# Antibody variants against taurine–pyruvate aminotransferase

The target, taurine–pyruvate aminotransferase from Pseudomonadota (possibly a single domain of it): MAIANLKALRDENHVTNVRDNTGPYLQKTLREVFDNHPLIGEVQGTGLVAALQFAEDKSTRRRFANENELAWRCRTIGFEEGVIIRSTLGRMIMAPALIAGRSELDELVEKTKRAIDRTAKEAGLL

The starting antibody Fv: VH: QVQLVQSGAEVKKPGASVKVSCKASGYTFTDYYIHWVRQAPGQGLEWMGYIDPDDGSTKYNEKFKGKATMTSDTSASTAYMELSSLRSDDTAVYYCARLPAGYVGMDYWGQGTTVTVSS VL: DIVMTQSPSTLSASVGDRVTITCKASQSNLWLLAWYQQKPGKAPKLLISDARVLESGVPSRFSGSGSGTEFTLTISSLQPDDFATYFCQQGRNRIFTFGQGTKLEIK

A model of the two together, with the target as the first chain:
Amino acid sequence: MAIANLKALRDENHVTNVRDNTGPYLQKTLREVFDNHPLIGEVQGTGLVAALQFAEDKSTRRRFANENELAWRCRTIGFEEGVIIRSTLGRMIMAPALIAGRSELDELVEKTKRAIDRTAKEAGLL
Amino acid sequence: QVQLVQSGAEVKKPGASVKVSCKASGYTFTDYYIHWVRQAPGQGLEWMGYIDPDDGSTKYNEKFKGKATMTSDTSASTAYMELSSLRSDDTAVYYCARLPAGYVGMDYWGQGTTVTVSS
Amino acid sequence: DIVMTQSPSTLSASVGDRVTITCKASQSNLWLLAWYQQKPGKAPKLLISDARVLESGVPSRFSGSGSGTEFTLTISSLQPDDFATYFCQQGRNRIFTFGQGTKLEIK
């Protein structure tokens, strides 16, 4: 009983920090970095959950025929870079831990961009 | 082979204007920003602004708003920068450089255009 | 605008030395930093992008590190071709600023 109450209180403190601090920070940073990226057509998410979508043509948001393969490859390269990216339906999804601070989020976004750029270069898109 | 070739040196009097050209080759001109960077004699590098050749949009360093005008001609794969109301402290080498979207490093540079402003 | 301050302004070194040049930002520019080499009468040459990513054709003795407000360019074993001026440049929010430069001279 006491252990479950301490975990619940800890989780509530992290939820407030995500709502007020790290969530908005991650979302702003992702858009700052990827809104102008030539191969990322969409940045979606809230809090510490985000999804990035490859686009073949940003103006029309046309997707690659092999988008699932690109996202899967990006997941694999992300593991090599030390970042966890899930690939689902052509999307690259990140959900860092609730305890992550701003510096850990900066590192996450940097490694994610590196994985995306390596994926694109490997595929001849950059 | 990516190349940016700039127009030749210019000597101007105070109050005049100058238009520097930057012709791109070896890549798709509209896929990359063109930046302008100046370097006064014996000084460091100073960013002036950029143009996106895809839509003609520009962003200027606040210091150069009203002084510099950046344009491009996509059919000629050429970017231009015009400086108006020249003063002696506008004497510098002016570089064009290309920037890949999503990056902050300018990967190819023109050879530079020396603009000298003297009476 | 983010002000980039390089140190030292001038560095004297010998062939074979390990040299380090530091660039400090007035506020965080994440990893959005590039390093350039410039020789007299020539355009700058891009060495490193995104703080640590070595450009194609740049010798592996060059390396970059840092994030946020402090960045370092390292040359592990100085060669005669490396005597030049080095600039850092940040580009956060598509506003670009250069450090004042570091002149690397032969001792």

The site is mostly helical. One stretch of the target presents Lys28, Glu32 and Val33, followed by a loop carrying Asn36, His37 and Pro38. Another sets Val109 among the charged residues Asp106, Glu110, Lys113, Arg114 and Asp117.

Antibody residues are marked HC (heavy chain) or LC (light chain) and numbered sequentially along each chain; unmarked residues are the target's. All structures and binding effects here are computed, not measured in a laboratory. Each variant is built on and compared with the working design, the best so far.

## LC Arg52→Asn

LC Arg52, in CDR-L2, forms a salt bridge with Glu110 but lies near the like-charged Arg114. Does the Asn version have improved predicted binding?

No, predicted binding declines. The variant has no reliable pose, but the salt bridge may be worth more than relief from repulsion.

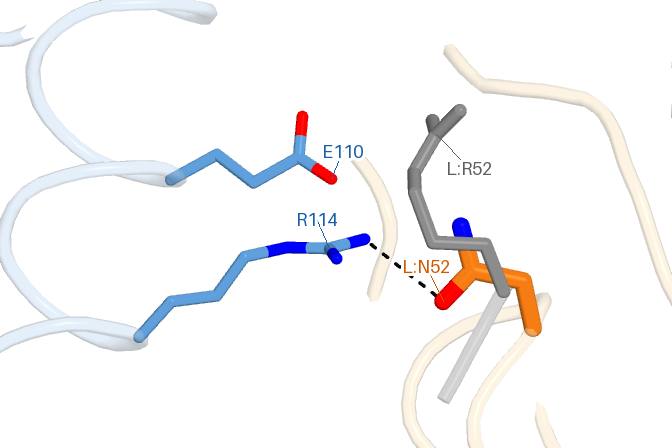
LC Arg52→Asn beside Glu110 and Arg114, with the old side chain gray, the new one orange and target residues blue. Dashes in these pictures mark polar contacts in a single prediction; only those that persist from model to model count as bonds in the text.

## HC Tyr103→Leu and LC Arg52→Tyr

HC Tyr103, in CDR-H3, grazes Lys113, Asp117, Lys121 and Leu126, while LC Arg52 pairs with Glu110. Would Leu and Tyr, respectively, make binding worse or better?

Worse, by prediction, and the complex cannot be placed with confidence. Losing the salt bridge is again a plausible cause, though either replacement could be responsible.

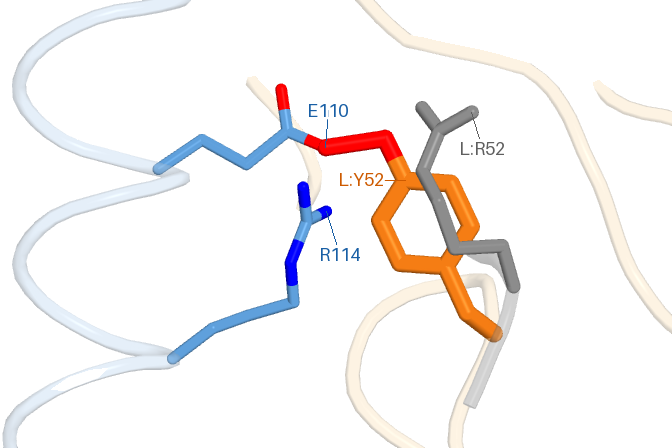
LC Arg52→Tyr with Glu110 and Arg114.

## LC Trp31→Phe

LC Trp31, in CDR-L1, rests against Val33, Asp106, Val109 and Glu110. With Phe here, would you expect a stronger or weaker binder?

Far stronger, as modelled, and this becomes the working design. Phe keeps Val33, Val109 and Glu110 and trades Asp106 for Lys113, while LC Arg92 now lies near the like-charged Lys28. The smaller, nonpolar ring probably fits better against the two valines.

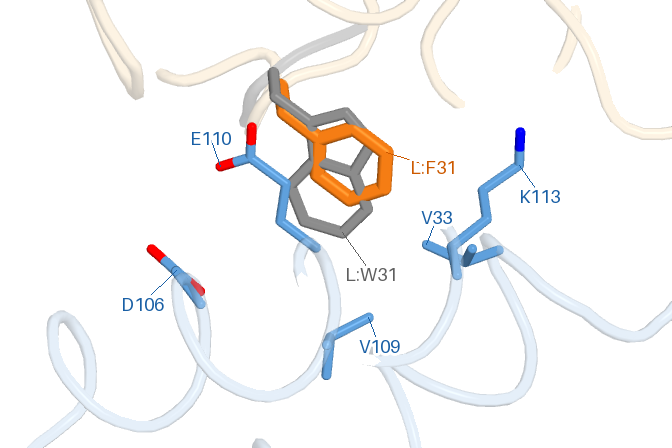
LC Trp31→Phe among Val33, Asp106, Val109, Glu110 and Lys113.

## HC Tyr103→Val and LC Phe31→Lys

HC Tyr103 now leans on Asp117 and hydrogen-bonds to it, and LC Phe31 covers the valine patch. Is replacing them with Val and Lys harmful or helpful?

Very harmful, the prediction says. No dependable pose emerges. Val cannot make that hydrogen bond, and Lys would bring charge to a hydrophobic spot beside Lys113, so both may contribute.

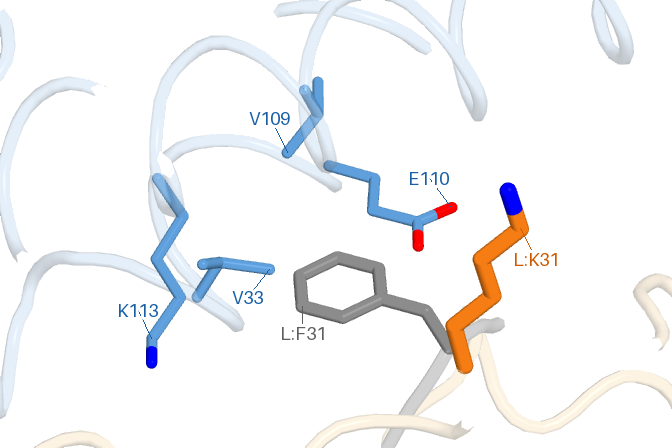
LC Phe31→Lys, laid onto the earlier design's pose, with Val33, Val109, Glu110 and Lys113.

## LC Phe31→His

LC Phe31 sits against Val33, Val109, Glu110 and Lys113. Does His improve on the working design?

No, computed binding falls sharply, leaving the pose uncertain. A ring alone seems insufficient, as polar imidazole is a poor partner for valines.

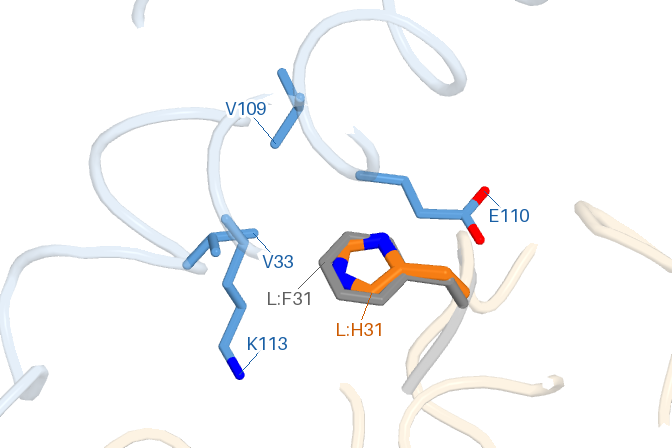
LC Phe31→His with Val33, Val109, Glu110 and Lys113.

## HC Tyr103→Asp and LC Leu30→Lys

HC Tyr103 bonds to Asp117, while LC Leu30, in CDR-L1, skims Tyr25, Thr29, Glu32, Val33 and Asp106. Would Asp and Lys, respectively, make binding worse or better?

Much worse, in the model. LC Lys30 hydrogen-bonds to Tyr25 and Thr29 and forms a salt bridge with Asp106, and LC Arg94 gains a bond to Asn36. However, HC Asp103 only brushes Lys113, and HC Tyr33 loses its packing against Asn36. Swapping a partner of Asp117 for a like charge may outweigh the gains, though the two replacements are not tested separately.

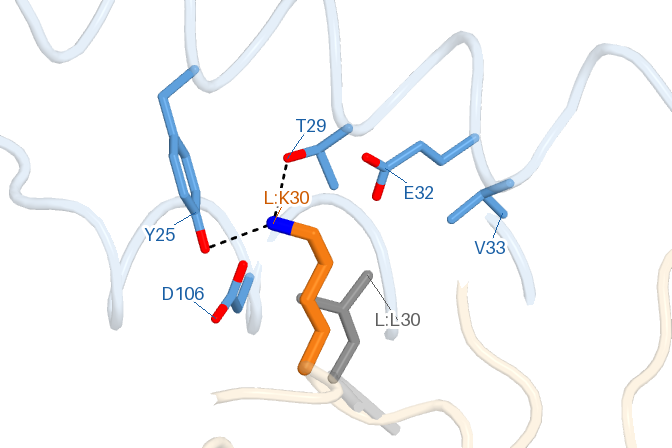
LC Leu30→Lys with Tyr25, Thr29, Glu32, Val33 and Asp106.

## LC Phe31→Tyr and LC Val53→Ala

LC Phe31 occupies the valine patch, and LC Val53, in CDR-L2, just reaches Arg114. With Tyr and Ala in their places, would you call the binder stronger or weaker?

Far weaker, as computed, with no trustworthy pose. The added hydroxyl may be hard to bury, although a cost from shortening LC Val53 cannot be excluded.

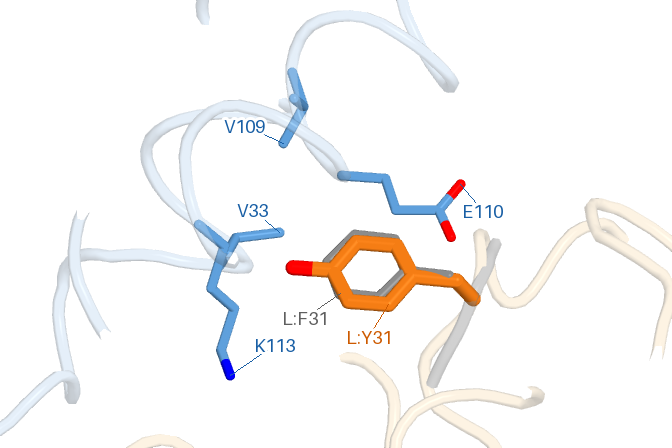
LC Phe31→Tyr with Val33, Val109, Glu110 and Lys113.

## HC Tyr33→Thr

HC Tyr33, in CDR-H1, lies against Asn36 and hydrogen-bonds to it. Is Thr harmful or helpful to the complex?

Neither; the predicted effect is roughly neutral, and Tyr stays. Thr makes no lasting contact, while LC Val53 settles against Arg114. The tyrosine's contacts appear dispensable, or their loss is offset.

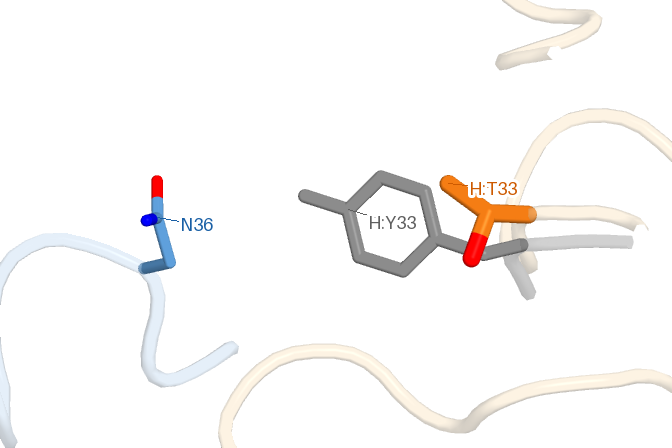
HC Tyr33→Thr with Asn36.

## HC Tyr103→His

HC Tyr103 meets Asp117 through packing and a hydrogen bond. Does the His version have improved binding?

Yes, predicted binding improves, and His joins the working design. It hydrogen-bonds to both Lys113 and Asp117, and LC Val53 gains contact with Arg114. A compact ring that both donates and accepts hydrogen bonds probably suits these oppositely charged neighbours.

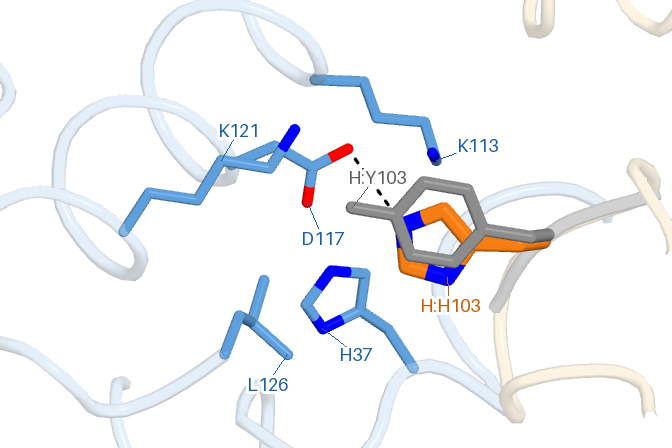
HC Tyr103→His with His37, Lys113, Asp117, Lys121 and Leu126.

## HC Gly102→Phe

The backbone of HC Gly102, in CDR-H3, hydrogen-bonds to Lys113 and to the backbone of Asn36. Would Phe make binding worse or better?

Worse, according to the model. Phe reaches His37, Pro38 and Leu126 and keeps the Lys113 bond, but the Asn36 bond disappears. HC Tyr33 also lets go of Asn36, and HC His103 loses its bond to Asp117. The added bulk likely displaces the loop.

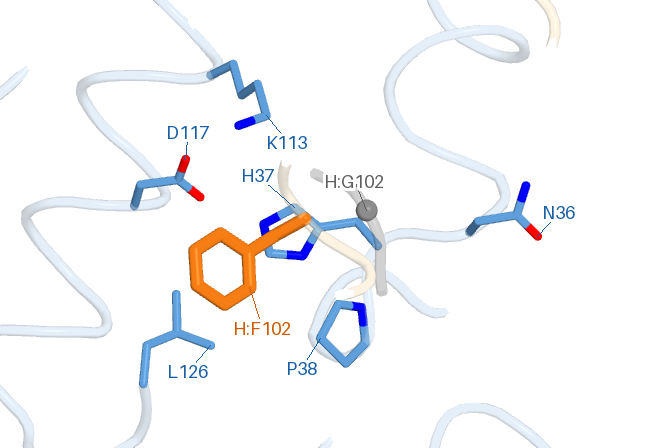
HC Gly102→Phe with Asn36, His37, Pro38, Lys113, Asp117 and Leu126.

## HC Ala101→Lys and LC Asn93→Lys

HC Ala101, in CDR-H3, lightly touches Asn36 and Pro38, and LC Asn93, in CDR-L3, grazes Glu32. With Lys at both, would you expect a stronger or weaker binder?

Stronger, by prediction, and both are carried forward. HC Lys101 remains peripheral, while LC Lys93 and LC Arg92 now pack against Glu32. Extra positive charge near that acid may help, but neither replacement can be credited alone.

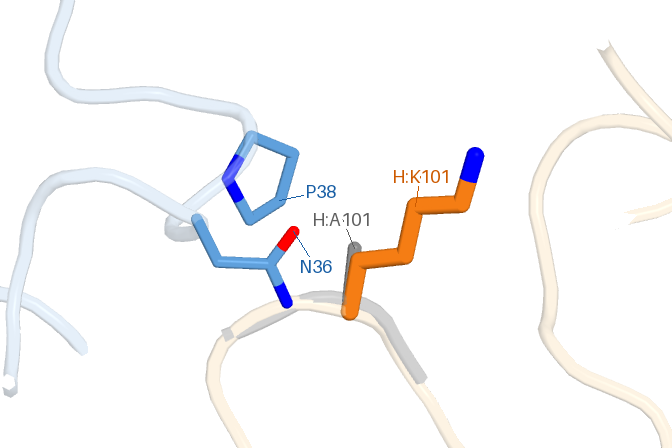
HC Ala101→Lys with Asn36 and Pro38.

## LC Arg94→Gly

LC Arg94, in CDR-L3, has only marginal contact with Asn36. Is Gly harmful or helpful?

Neither; computed binding is about the same, so the working design stands. Gly has no steady partner, and LC Arg92 is no longer close to Lys28. The side chain of LC Arg94 seems to add little.

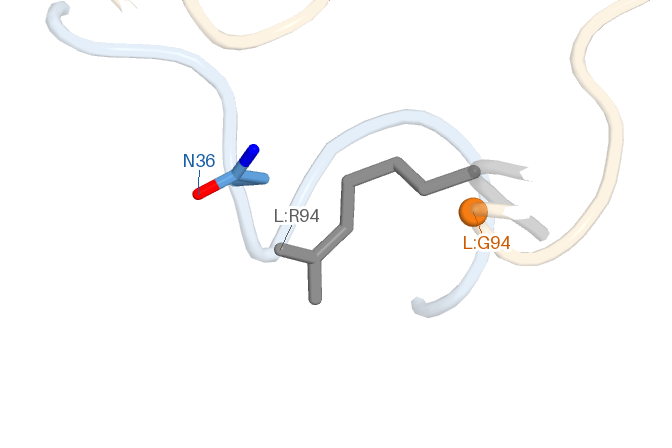
LC Arg94→Gly with Asn36.

## HC Lys101→Asn and LC Arg92→Thr

HC Lys101 brushes Asn36 and Pro38. LC Arg92, in CDR-L3, sits near Lys28 and forms a closely packed salt bridge with Glu32. Do Asn and Thr, respectively, improve binding?

No, predicted binding drops steeply. HC Asn101 keeps the same faint contacts, but LC Thr92 scarcely reaches Glu32. LC Lys93 trades its packing on Glu32 for a backbone hydrogen bond, and LC Leu30 gains Thr29, while HC His103 loses its Asp117 bond and LC Val53 its Arg114 packing. The missing salt bridge is the likeliest cause, though it is not isolated.

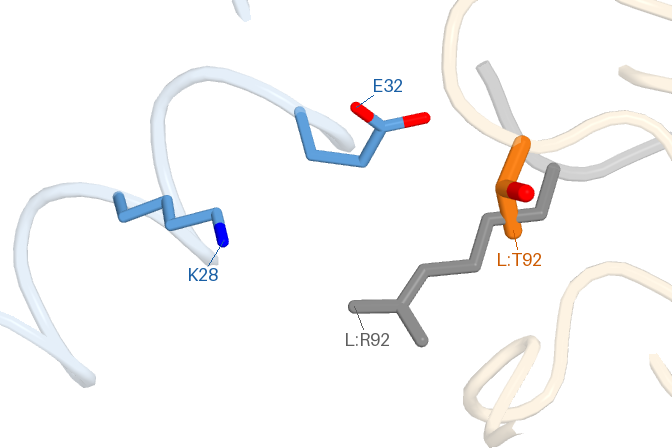
LC Arg92→Thr with Lys28 and Glu32.

## LC Ser56→Asn

LC Ser56, in CDR-L2, just meets Lys121. Would Asn make binding worse or better?

Neither better nor worse, as modelled, and Ser stays. Asn holds no consistent contact, although HC His103 regains a Lys113 bond that has lapsed in the working design. The position probably lies too far out to matter much.

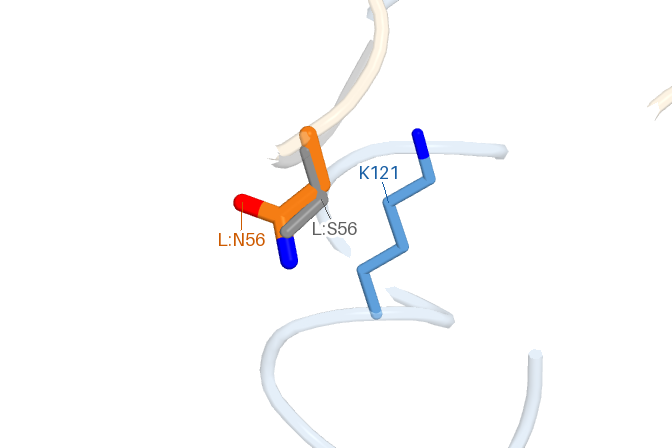
LC Ser56→Asn with Lys121.

## What this target wants from a binder

The best design overall combines LC Trp31→Phe, LC Asn93→Lys, HC Ala101→Lys and HC Tyr103→His, and is predicted to bind far better than the start: VH: QVQLVQSGAEVKKPGASVKVSCKASGYTFTDYYIHWVRQAPGQGLEWMGYIDPDDGSTKYNEKFKGKATMTSDTSASTAYMELSSLRSDDTAVYYCARLPKGHVGMDYWGQGTTVTVSS VL: DIVMTQSPSTLSASVGDRVTITCKASQSNLFLLAWYQQKPGKAPKLLISDARVLESGVPSRFSGSGSGTEFTLTISSLQPDDFATYFCQQGRKRIFTFGQGTKLEIK

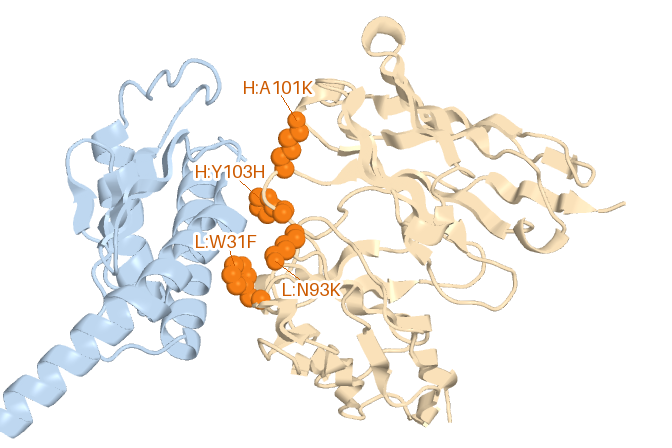
The whole final complex, with the target pale blue, the binder pale orange and side chains that differ from the start as orange spheres.

The predictions favor a nonpolar ring of moderate size at LC 31, with Phe against Val33 and Val109. They favor positive side chains facing the target's glutamates: LC Arg52 at Glu110, and LC Arg92, perhaps aided by LC Lys93, at Glu32. LC Asp50 pairs with Lys113 but is never varied. In CDR-H3, they favor Gly at HC 102, for backbone bonds to Asn36 and Lys113, and His at HC 103, facing Asp117.

HC 33, LC 56 and LC 94 each tolerate the one replacement tried. The predictions argue against polar or charged groups on the valine patch, bulk at HC 102, and giving up either glutamate salt bridge.